# Fitting a minibinder to a Clostridium integrase

The binder covers one face of a helix in a Clostridium tyrosine-type recombinase/integrase, along with nearby strand and loop residues. Leucines and a tyrosine give this surface a greasy centre, bordered by lysines and acidic side chains.

Target sequence: MKTRVINIEEYKAILTTIGSGFTFKVNGADRKFRPNQRVKLALMLEGNLGVRIGDTLNLTLNSFRNNGTNIVLDIVEEKTGKNRTFTAPKELYLVVKEYALDNKLSTDDKLFPITERAVQKQLKIVCNYLGLENISTHSFRKFYANEIFNNNGQNIELVRALLQHSTIAITQKYLGVSSKEIESAISNHVHIV

Starting binder: MLKQLKKLFMEIFLPIVDFLYEAYLKAGKEGKKEVRKIHREAHKIYVAIRNILDELIEEEEKQ

Structure prediction before any mutation:
Amino acid sequence: MKTRVINIEEYKAILTTIGSGFTFKVNGADRKFRPNQRVKLALMLEGNLGVRIGDTLNLTLNSFRNNGTNIVLDIVEEKTGKNRTFTAPKELYLVVKEYALDNKLSTDDKLFPITERAVQKQLKIVCNYLGLENISTHSFRKFYANEIFNNNGQNIELVRALLQHSTIAITQKYLGVSSKEIESAISNHVHIV
Amino acid sequence: MLKQLKKLFMEIFLPIVDFLYEAYLKAGKEGKKEVRKIHREAHKIYVAIRNILDELIEEEEKQ
Repeated sequence: MKTRVINIEEYKAILTTIGSGFTFKVNGADRKFRPNQRVKLALMLEGNLGVRIGDTLNLTLNSFRNNGTNIVLDIVEEKTGKNRTFTAPKELYLVVKEYALDNKLSTDDKLFPITERAVQKQLKIVCNYLGLENISTHSFRKFYANEIFNNNGQNIELVRALLQHSTIAITQKYLGVSSKEIESAISNHVHIV
Repeated sequence: MLKQLKKLFMEIFLPIVDFLYEAYLKAGKEGKKEVRKIHREAHKIYVAIRNILDELIEEEEKQ
């Protein structure tokens, strides 16, 4: 397969490097990769929420709702048109609010006004600099899946429920499926760099 | 014990951040600068306390 899973050390190295910036050479000439908090946070959200990168790039502050008990993230998937509802960790929501303040965003502004292709290009530059191969934006969604699997008793059904289920999201909404188990799993998966 | 204290600490900070963001939206140009400065300092304190709690929890779990 072309795209591989990244481990926690690679996750941290990639995001730290994106956030710090670096100088590298193209055809003998120096080029600068400027610190990029926007791409860093977009990939961090994918790695912590398991939302596809295309949908992550469409997020606004209005996508996150604090209902007093949970932070709720509502997404209409670009690819399928399906409605999905996720529980977001409270720590991650705090990071998003700080980012929005730092970038002077209103509640309806896109958090990440960039294309998926632009994110992939920047990620490629960073990975080449670090000597890492076969990594794409999808690697961060695979990181999410792998971490949930390994840290929650290797529960494949939990991973399936968290990753790819608008039907499960709908069922949770109507049937009151235990949000405490989902909330605990999400809260325990916070890797902010 | 410590994990519940960390959860409570985060739940105390969330309304503070929401309040600062609302103040930011309503403030004039000069007020927005002050609110952003206050928010950055509050976040530094939050991170420092969270890191201490994480270390103490980790030490307790090794026993």

The binder meets this surface with two helices. Below, residues numbered 61 or higher are the target's, and the rest are the binder's. All structures and binding effects here are predicted by computer, not measured at the bench. Each mutant is made from, and compared with, the working design, meaning the best so far.

## 1. L14→Q and R50→W

Binder L14 rests against target K90, Y93 and L94, while R50 forms a salt bridge with E91. What happens with glutamine and tryptophan in their places?

Prediction: A loss, with no reliable binding pose. Giving up both a greasy contact and a charge pair may explain it.

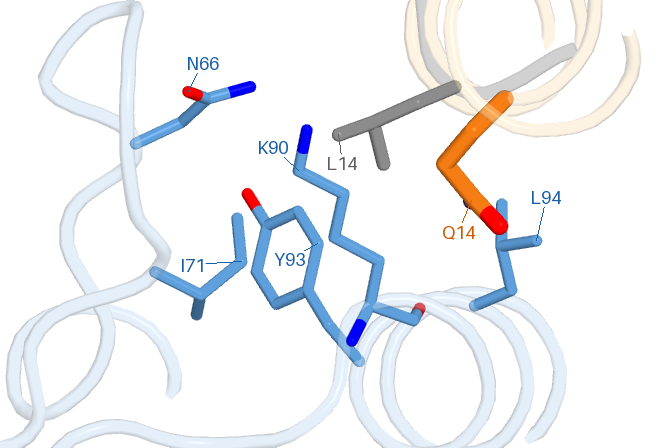
L14→Q overlaid on the earlier pose near K90, Y93 and L94, with the old side chain gray, the new orange and target residues blue. Only one of the repeated predictions is pictured each time, with dashes for its possible hydrogen bonds; some don't hold up in repeat predictions, and the text doesn't count them.

## 2. D18→N and Y21→I

D18 hydrogen-bonds to target N66 and Y93 and pairs with K97. Y21 touches L61, K97, L101 and T107 and hydrogen-bonds to the L105 backbone. How do asparagine and isoleucine compare?

Prediction: The mutant comes out behind, its placement uncertain. Asparagine lacks the charge and isoleucine the ring and hydroxyl, so either could be responsible.

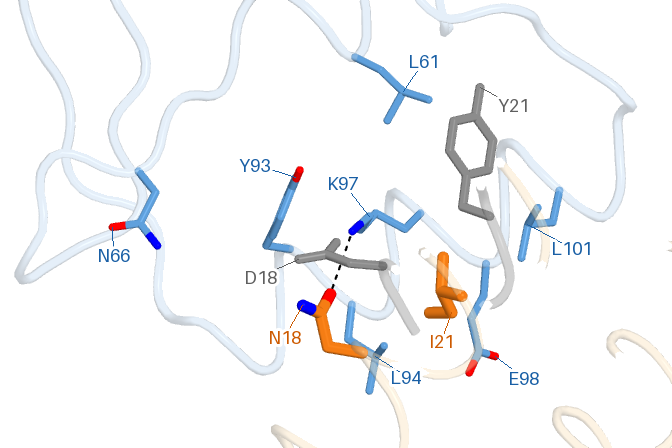
D18→N and Y21→I beside target N66, Y93, K97 and L101.

## 3. Y24→L and L25→F

Y24 lies against target L101 and K104, while L25 only grazes the L105–T107 loop. What if the aromatic ring moves along by one position?

Prediction: A loss, and no clear pose emerges. A ring at 25 may be unable to replace the packing at 24.

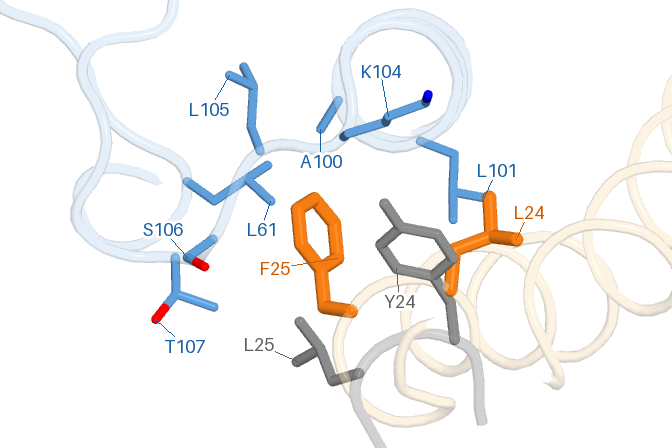
Y24→L and L25→F overlaid on the earlier pose near target L101, K104 and L105.

## 4. E11→R and L14→M

E11 forms a salt bridge with target K90, which L14 also touches. What do arginine and a flexible methionine do here?

Prediction: The pair falls behind, without a dependable pose. Arginine plausibly repels K90, though methionine's share is unknown.

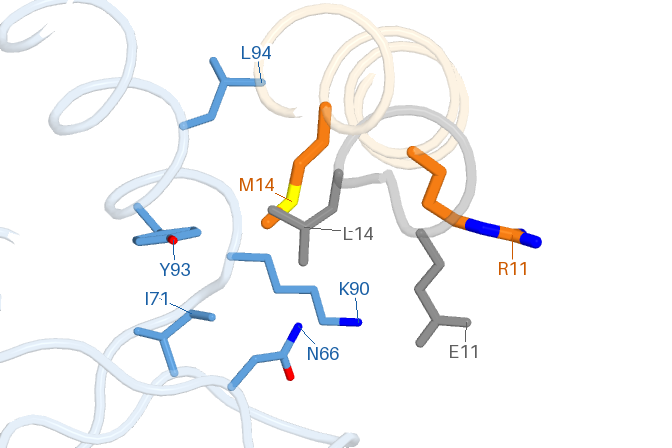
E11→R and L14→M beside target K90, Y93 and L94.

## 5. E11→R and Y21→P

Suppose arginine again replaces the partner of target K90, while proline replaces the tyrosine lying on K97 and L101. What follows?

Prediction: A loss, with the binder's position unresolved. Besides the charge reversal, proline removes the ring and probably distorts the first helix.

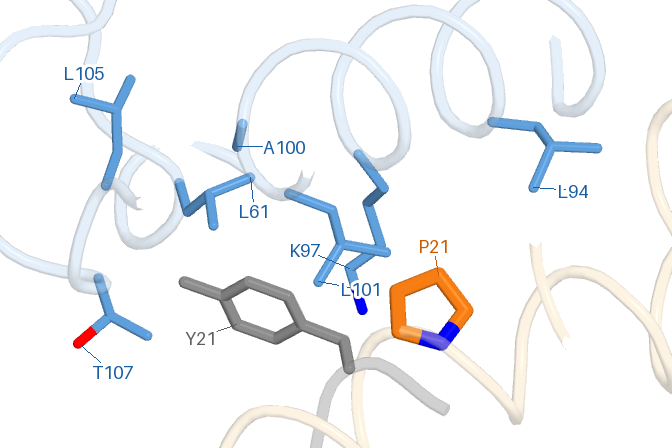
Y21→P among target L61, K97, L101 and L105.

## 6. Y21→E and R40→H

Y21 nestles among target L61, K97 and L101, whereas R40 scarcely reaches D102. How do glutamate and histidine fare?

Prediction: They come out behind and give no convincing pose. A charged carboxylate probably suits the leucines around position 21 poorly.

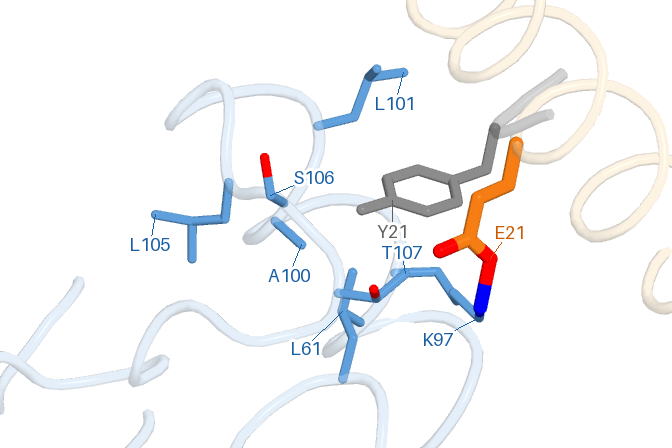
Y21→E among target L61, K97, L101 and T107.

## 7. R40→S

What if R40, with its faint contact to target D102, is the only residue swapped, becoming serine?

Prediction: A loss, with no settled pose. The contacts do not explain it, but it warns that R40→H may have mattered in mutant 6.

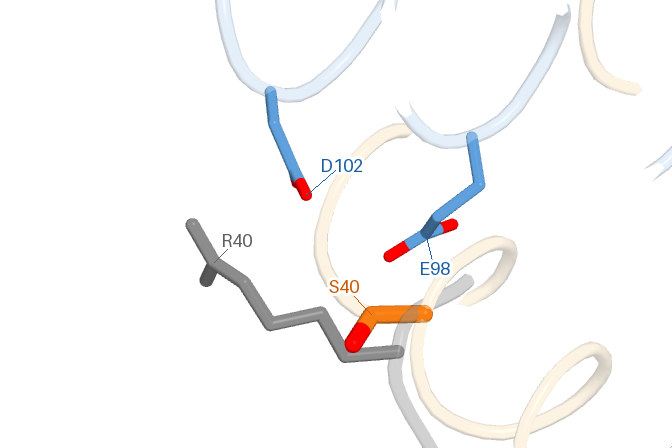
R40→S near target E98 and D102.

## 8. E11→P and R40→H

E11 pairs with target K90, and R40 skims D102. What comes of proline and histidine at these sites?

Prediction: This mutant trails the working design and cannot be placed reliably. Proline removes the charge and may strain the helix, although histidine could also contribute.

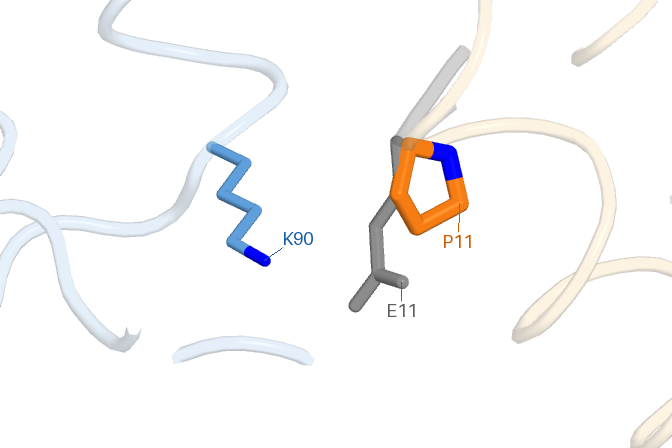
E11→P overlaid on the earlier pose beside target K90.

## 9. L14→F and R36→S

L14 meets target K90, Y93 and L94. R36 hydrogen-bonds to the backbone of L101 and D102 and leans on L101 and K104. What if the first grows and the second shrinks?

Prediction: A loss, leaving the pose in doubt. Phenylalanine may crowd its site, and serine is probably too short to reach that backbone.

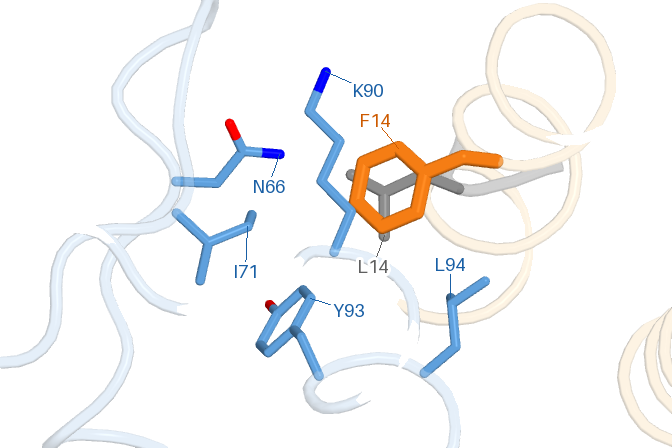
L14→F beside target K90, Y93 and L94.

## 10. D18→E and H39→F

D18 links target N66, Y93 and K97, while H39 sits against E98 and L101. How do a longer acid and a nonpolar ring perform?

Prediction: A large gain, and this becomes the working design. Both residues keep their partners and E18 adds packing against Y93, though R36 slips off the L101 side chain. Phenylalanine may suit L101 better than polar histidine does, but this mutant cannot separate the swaps.

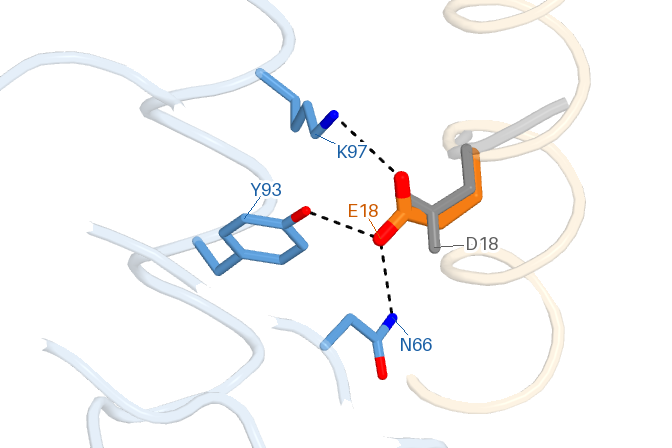
D18→E beside target N66, Y93 and K97.

## 11. E18→L and R36→Y

E18 bonds with target N66, Y93 and K97, and R36 with the L101 and D102 backbone. What happens with leucine and tyrosine instead?

Prediction: The mutant comes out far behind, with no trustworthy pose. Leucine's side chain cannot hydrogen-bond, and tyrosine probably cannot copy arginine's hold on the backbone.

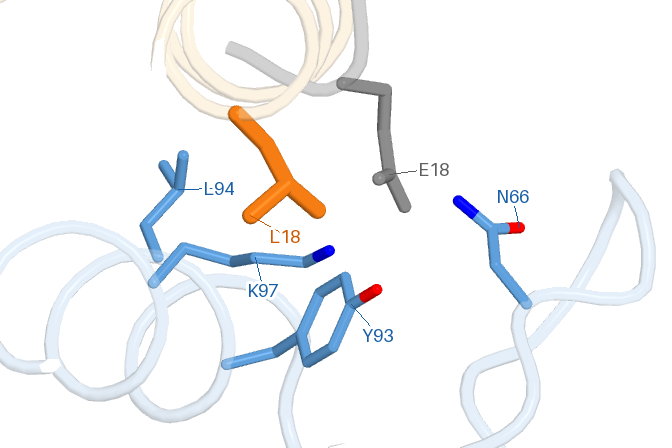
E18→L overlaid on the earlier pose near target N66, Y93 and K97.

## 12. K6→Y and H43→Y

K6 hardly contacts target E91, while H43 touches and hydrogen-bonds to E98. What does tyrosine at both positions do?

Prediction: A gain, and both swaps are kept. Y6 hydrogen-bonds to E91, while Y43 gives up the hydrogen bond but covers L94 as well as E98. Y21 shifts from T107 to A100, adding bonds to the A100 and L101 backbone. Any of these changes could help.

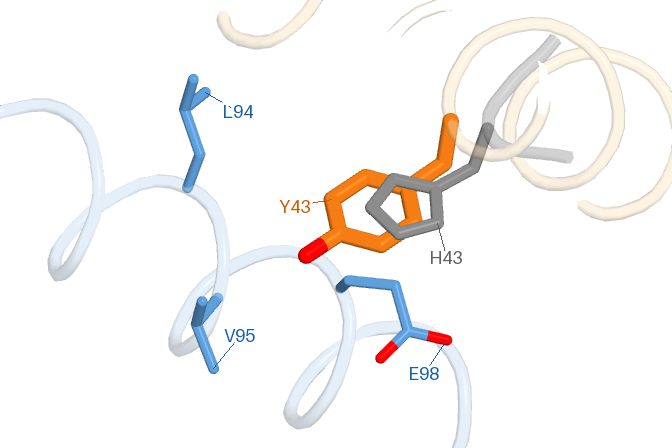
H43→Y beside target L94, V95 and E98.

## 13. E18→D

E18 engages target N66, Y93 and K97. Does returning to the shorter acid matter?

Prediction: Essentially no change, so E18 stays. Aspartate makes the same contacts, which suggests that H39→F supplied most of the predicted gain in mutant 10.

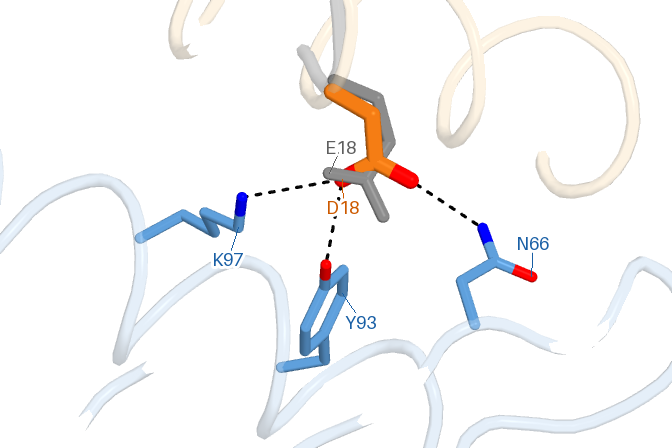
E18→D beside target N66, Y93 and K97.

## 14. M10→L and D54→K

M10 lies across target K90, E91 and L94, and D54 has no lasting target contact. What follows from leucine and a charge reversal?

Prediction: The mutant comes out ahead and becomes the working design. L10 touches just E91, and K54 forms a salt bridge with that same glutamate. The charge pair is a plausible cause, though neither swap is tested alone.

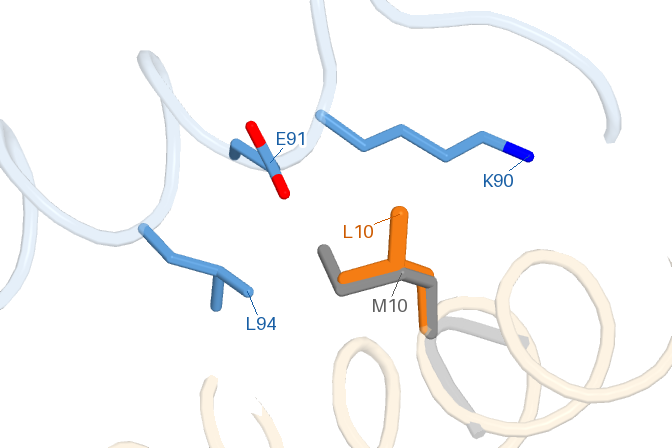
M10→L beside target K90, E91 and L94.

## 15. L14→I

L14 fits against target K90, Y93 and L94. What changes with isoleucine, equal in size but branched nearer the backbone?

Prediction: A gain, so I14 is carried forward. It keeps the same partners. E18 now presses against N66 but loses its K97 salt bridge, and binder F13 leaves L94. These contacts do not clearly explain the result, which may reflect a subtly better fit.

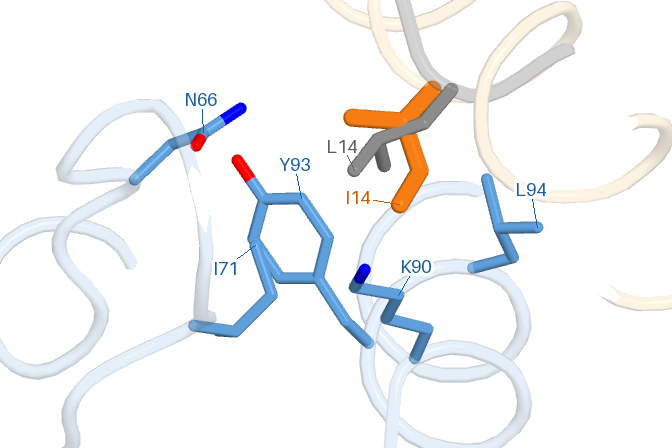
L14→I among target N66, I71, K90, Y93 and L94.

## 16. F39→R and Y43→R

F39 covers target K97, E98 and L101, and Y43 covers L94 and E98. With acids nearby, how do two arginines fare?

Prediction: A large loss. It comes despite new salt bridges from R39 to D102 and from R43 to E98. These positions stop covering K97 and L94, and Y21 trades its A100 and L101 backbone bonds for bonding to T107. Exposed charge pairs seem a poor substitute for aromatic packing here.

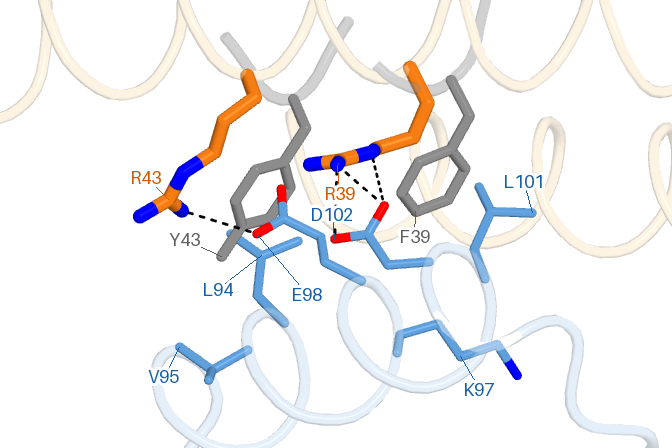
F39→R and Y43→R facing target L94, E98, L101 and D102.

## 17. V17→L and Y46→W

V17 touches target L94 and K97, and Y46 also meets L94. What does extra bulk bring?

Prediction: About a tie, and neither swap is kept. Both new residues touch L94, as L10 now does, but position 17 loses K97. Perhaps L94 is already adequately covered.

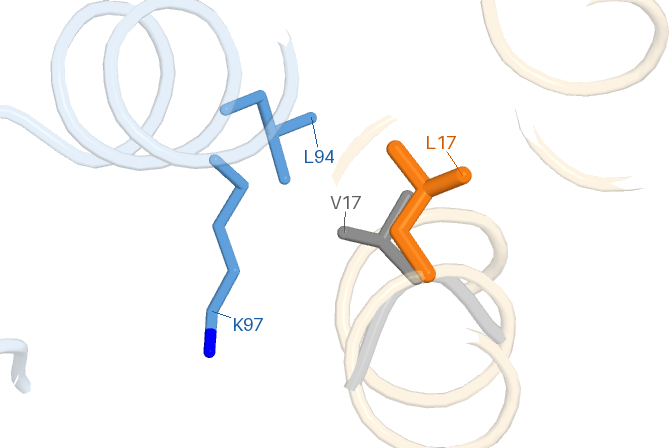
V17→L beside target L94 and K97.

## 18. Y24→Q and R36→D

Y24 and R36 both rest on target L101 and K104. R36 also holds the backbone and pairs with D102, yet sits near the like charge of K104. What do glutamine and aspartate do?

Prediction: They fall far behind, with no credible pose. Any attraction to K104 is probably outweighed by lost packing, lost backbone bonds or repulsion from D102.

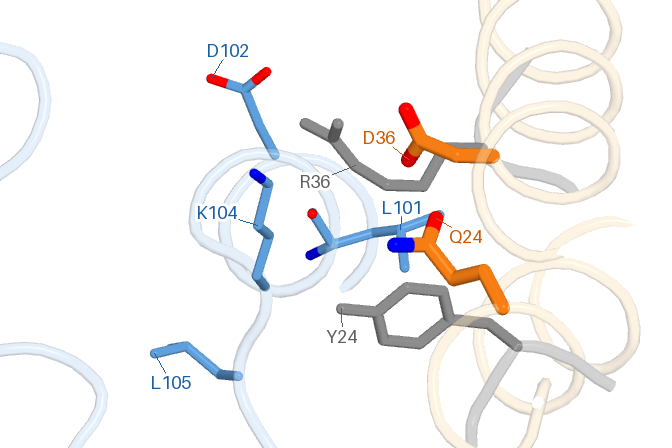
Y24→Q and R36→D overlaid on the earlier pose near target L101, D102 and K104.

## What this target wants

The best design is mutant 15, which comes out far ahead of the start in the prediction and has a confidently modelled interface. It carries K6→Y, M10→L, L14→I, D18→E, H39→F, H43→Y and D54→K.

Final binder: MLKQLYKLFLEIFIPIVEFLYEAYLKAGKEGKKEVRKIFREAYKIYVAIRNILKELIEEEEKQ

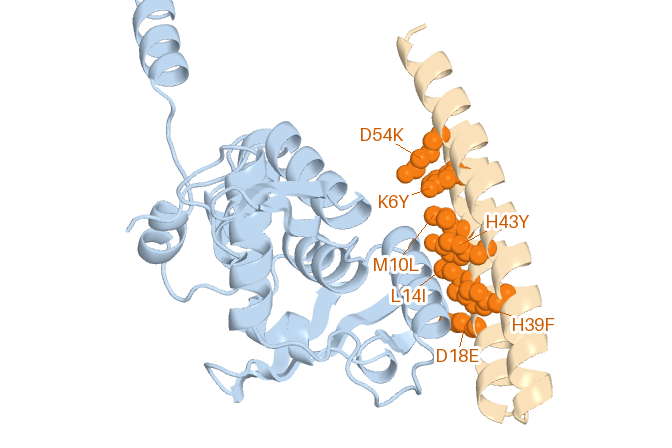
The final complex, with the target pale blue, the binder pale orange and side chains that differ from the start as orange spheres.

The predictions favor nonpolar cover over target Y93, L94 and L101. Compact I14 and V17 supply part of it, and aromatic rings at binder positions 21, 24, 39, 43 and 46 extend it.

Around that core, they favor an acid of either length at 18 for target N66 and Y93, with Y21 and R36 hydrogen-bonding to the backbone where the target helix ends. At the other end, binder E11 complements K90, while Y6 and K54 engage E91.

They argue against prolines in the first helix, charged replacements for the central rings, a positive charge facing K90, and removing R36 or even the peripheral R40. Most swaps come in pairs, so many of these individual preferences remain inferences.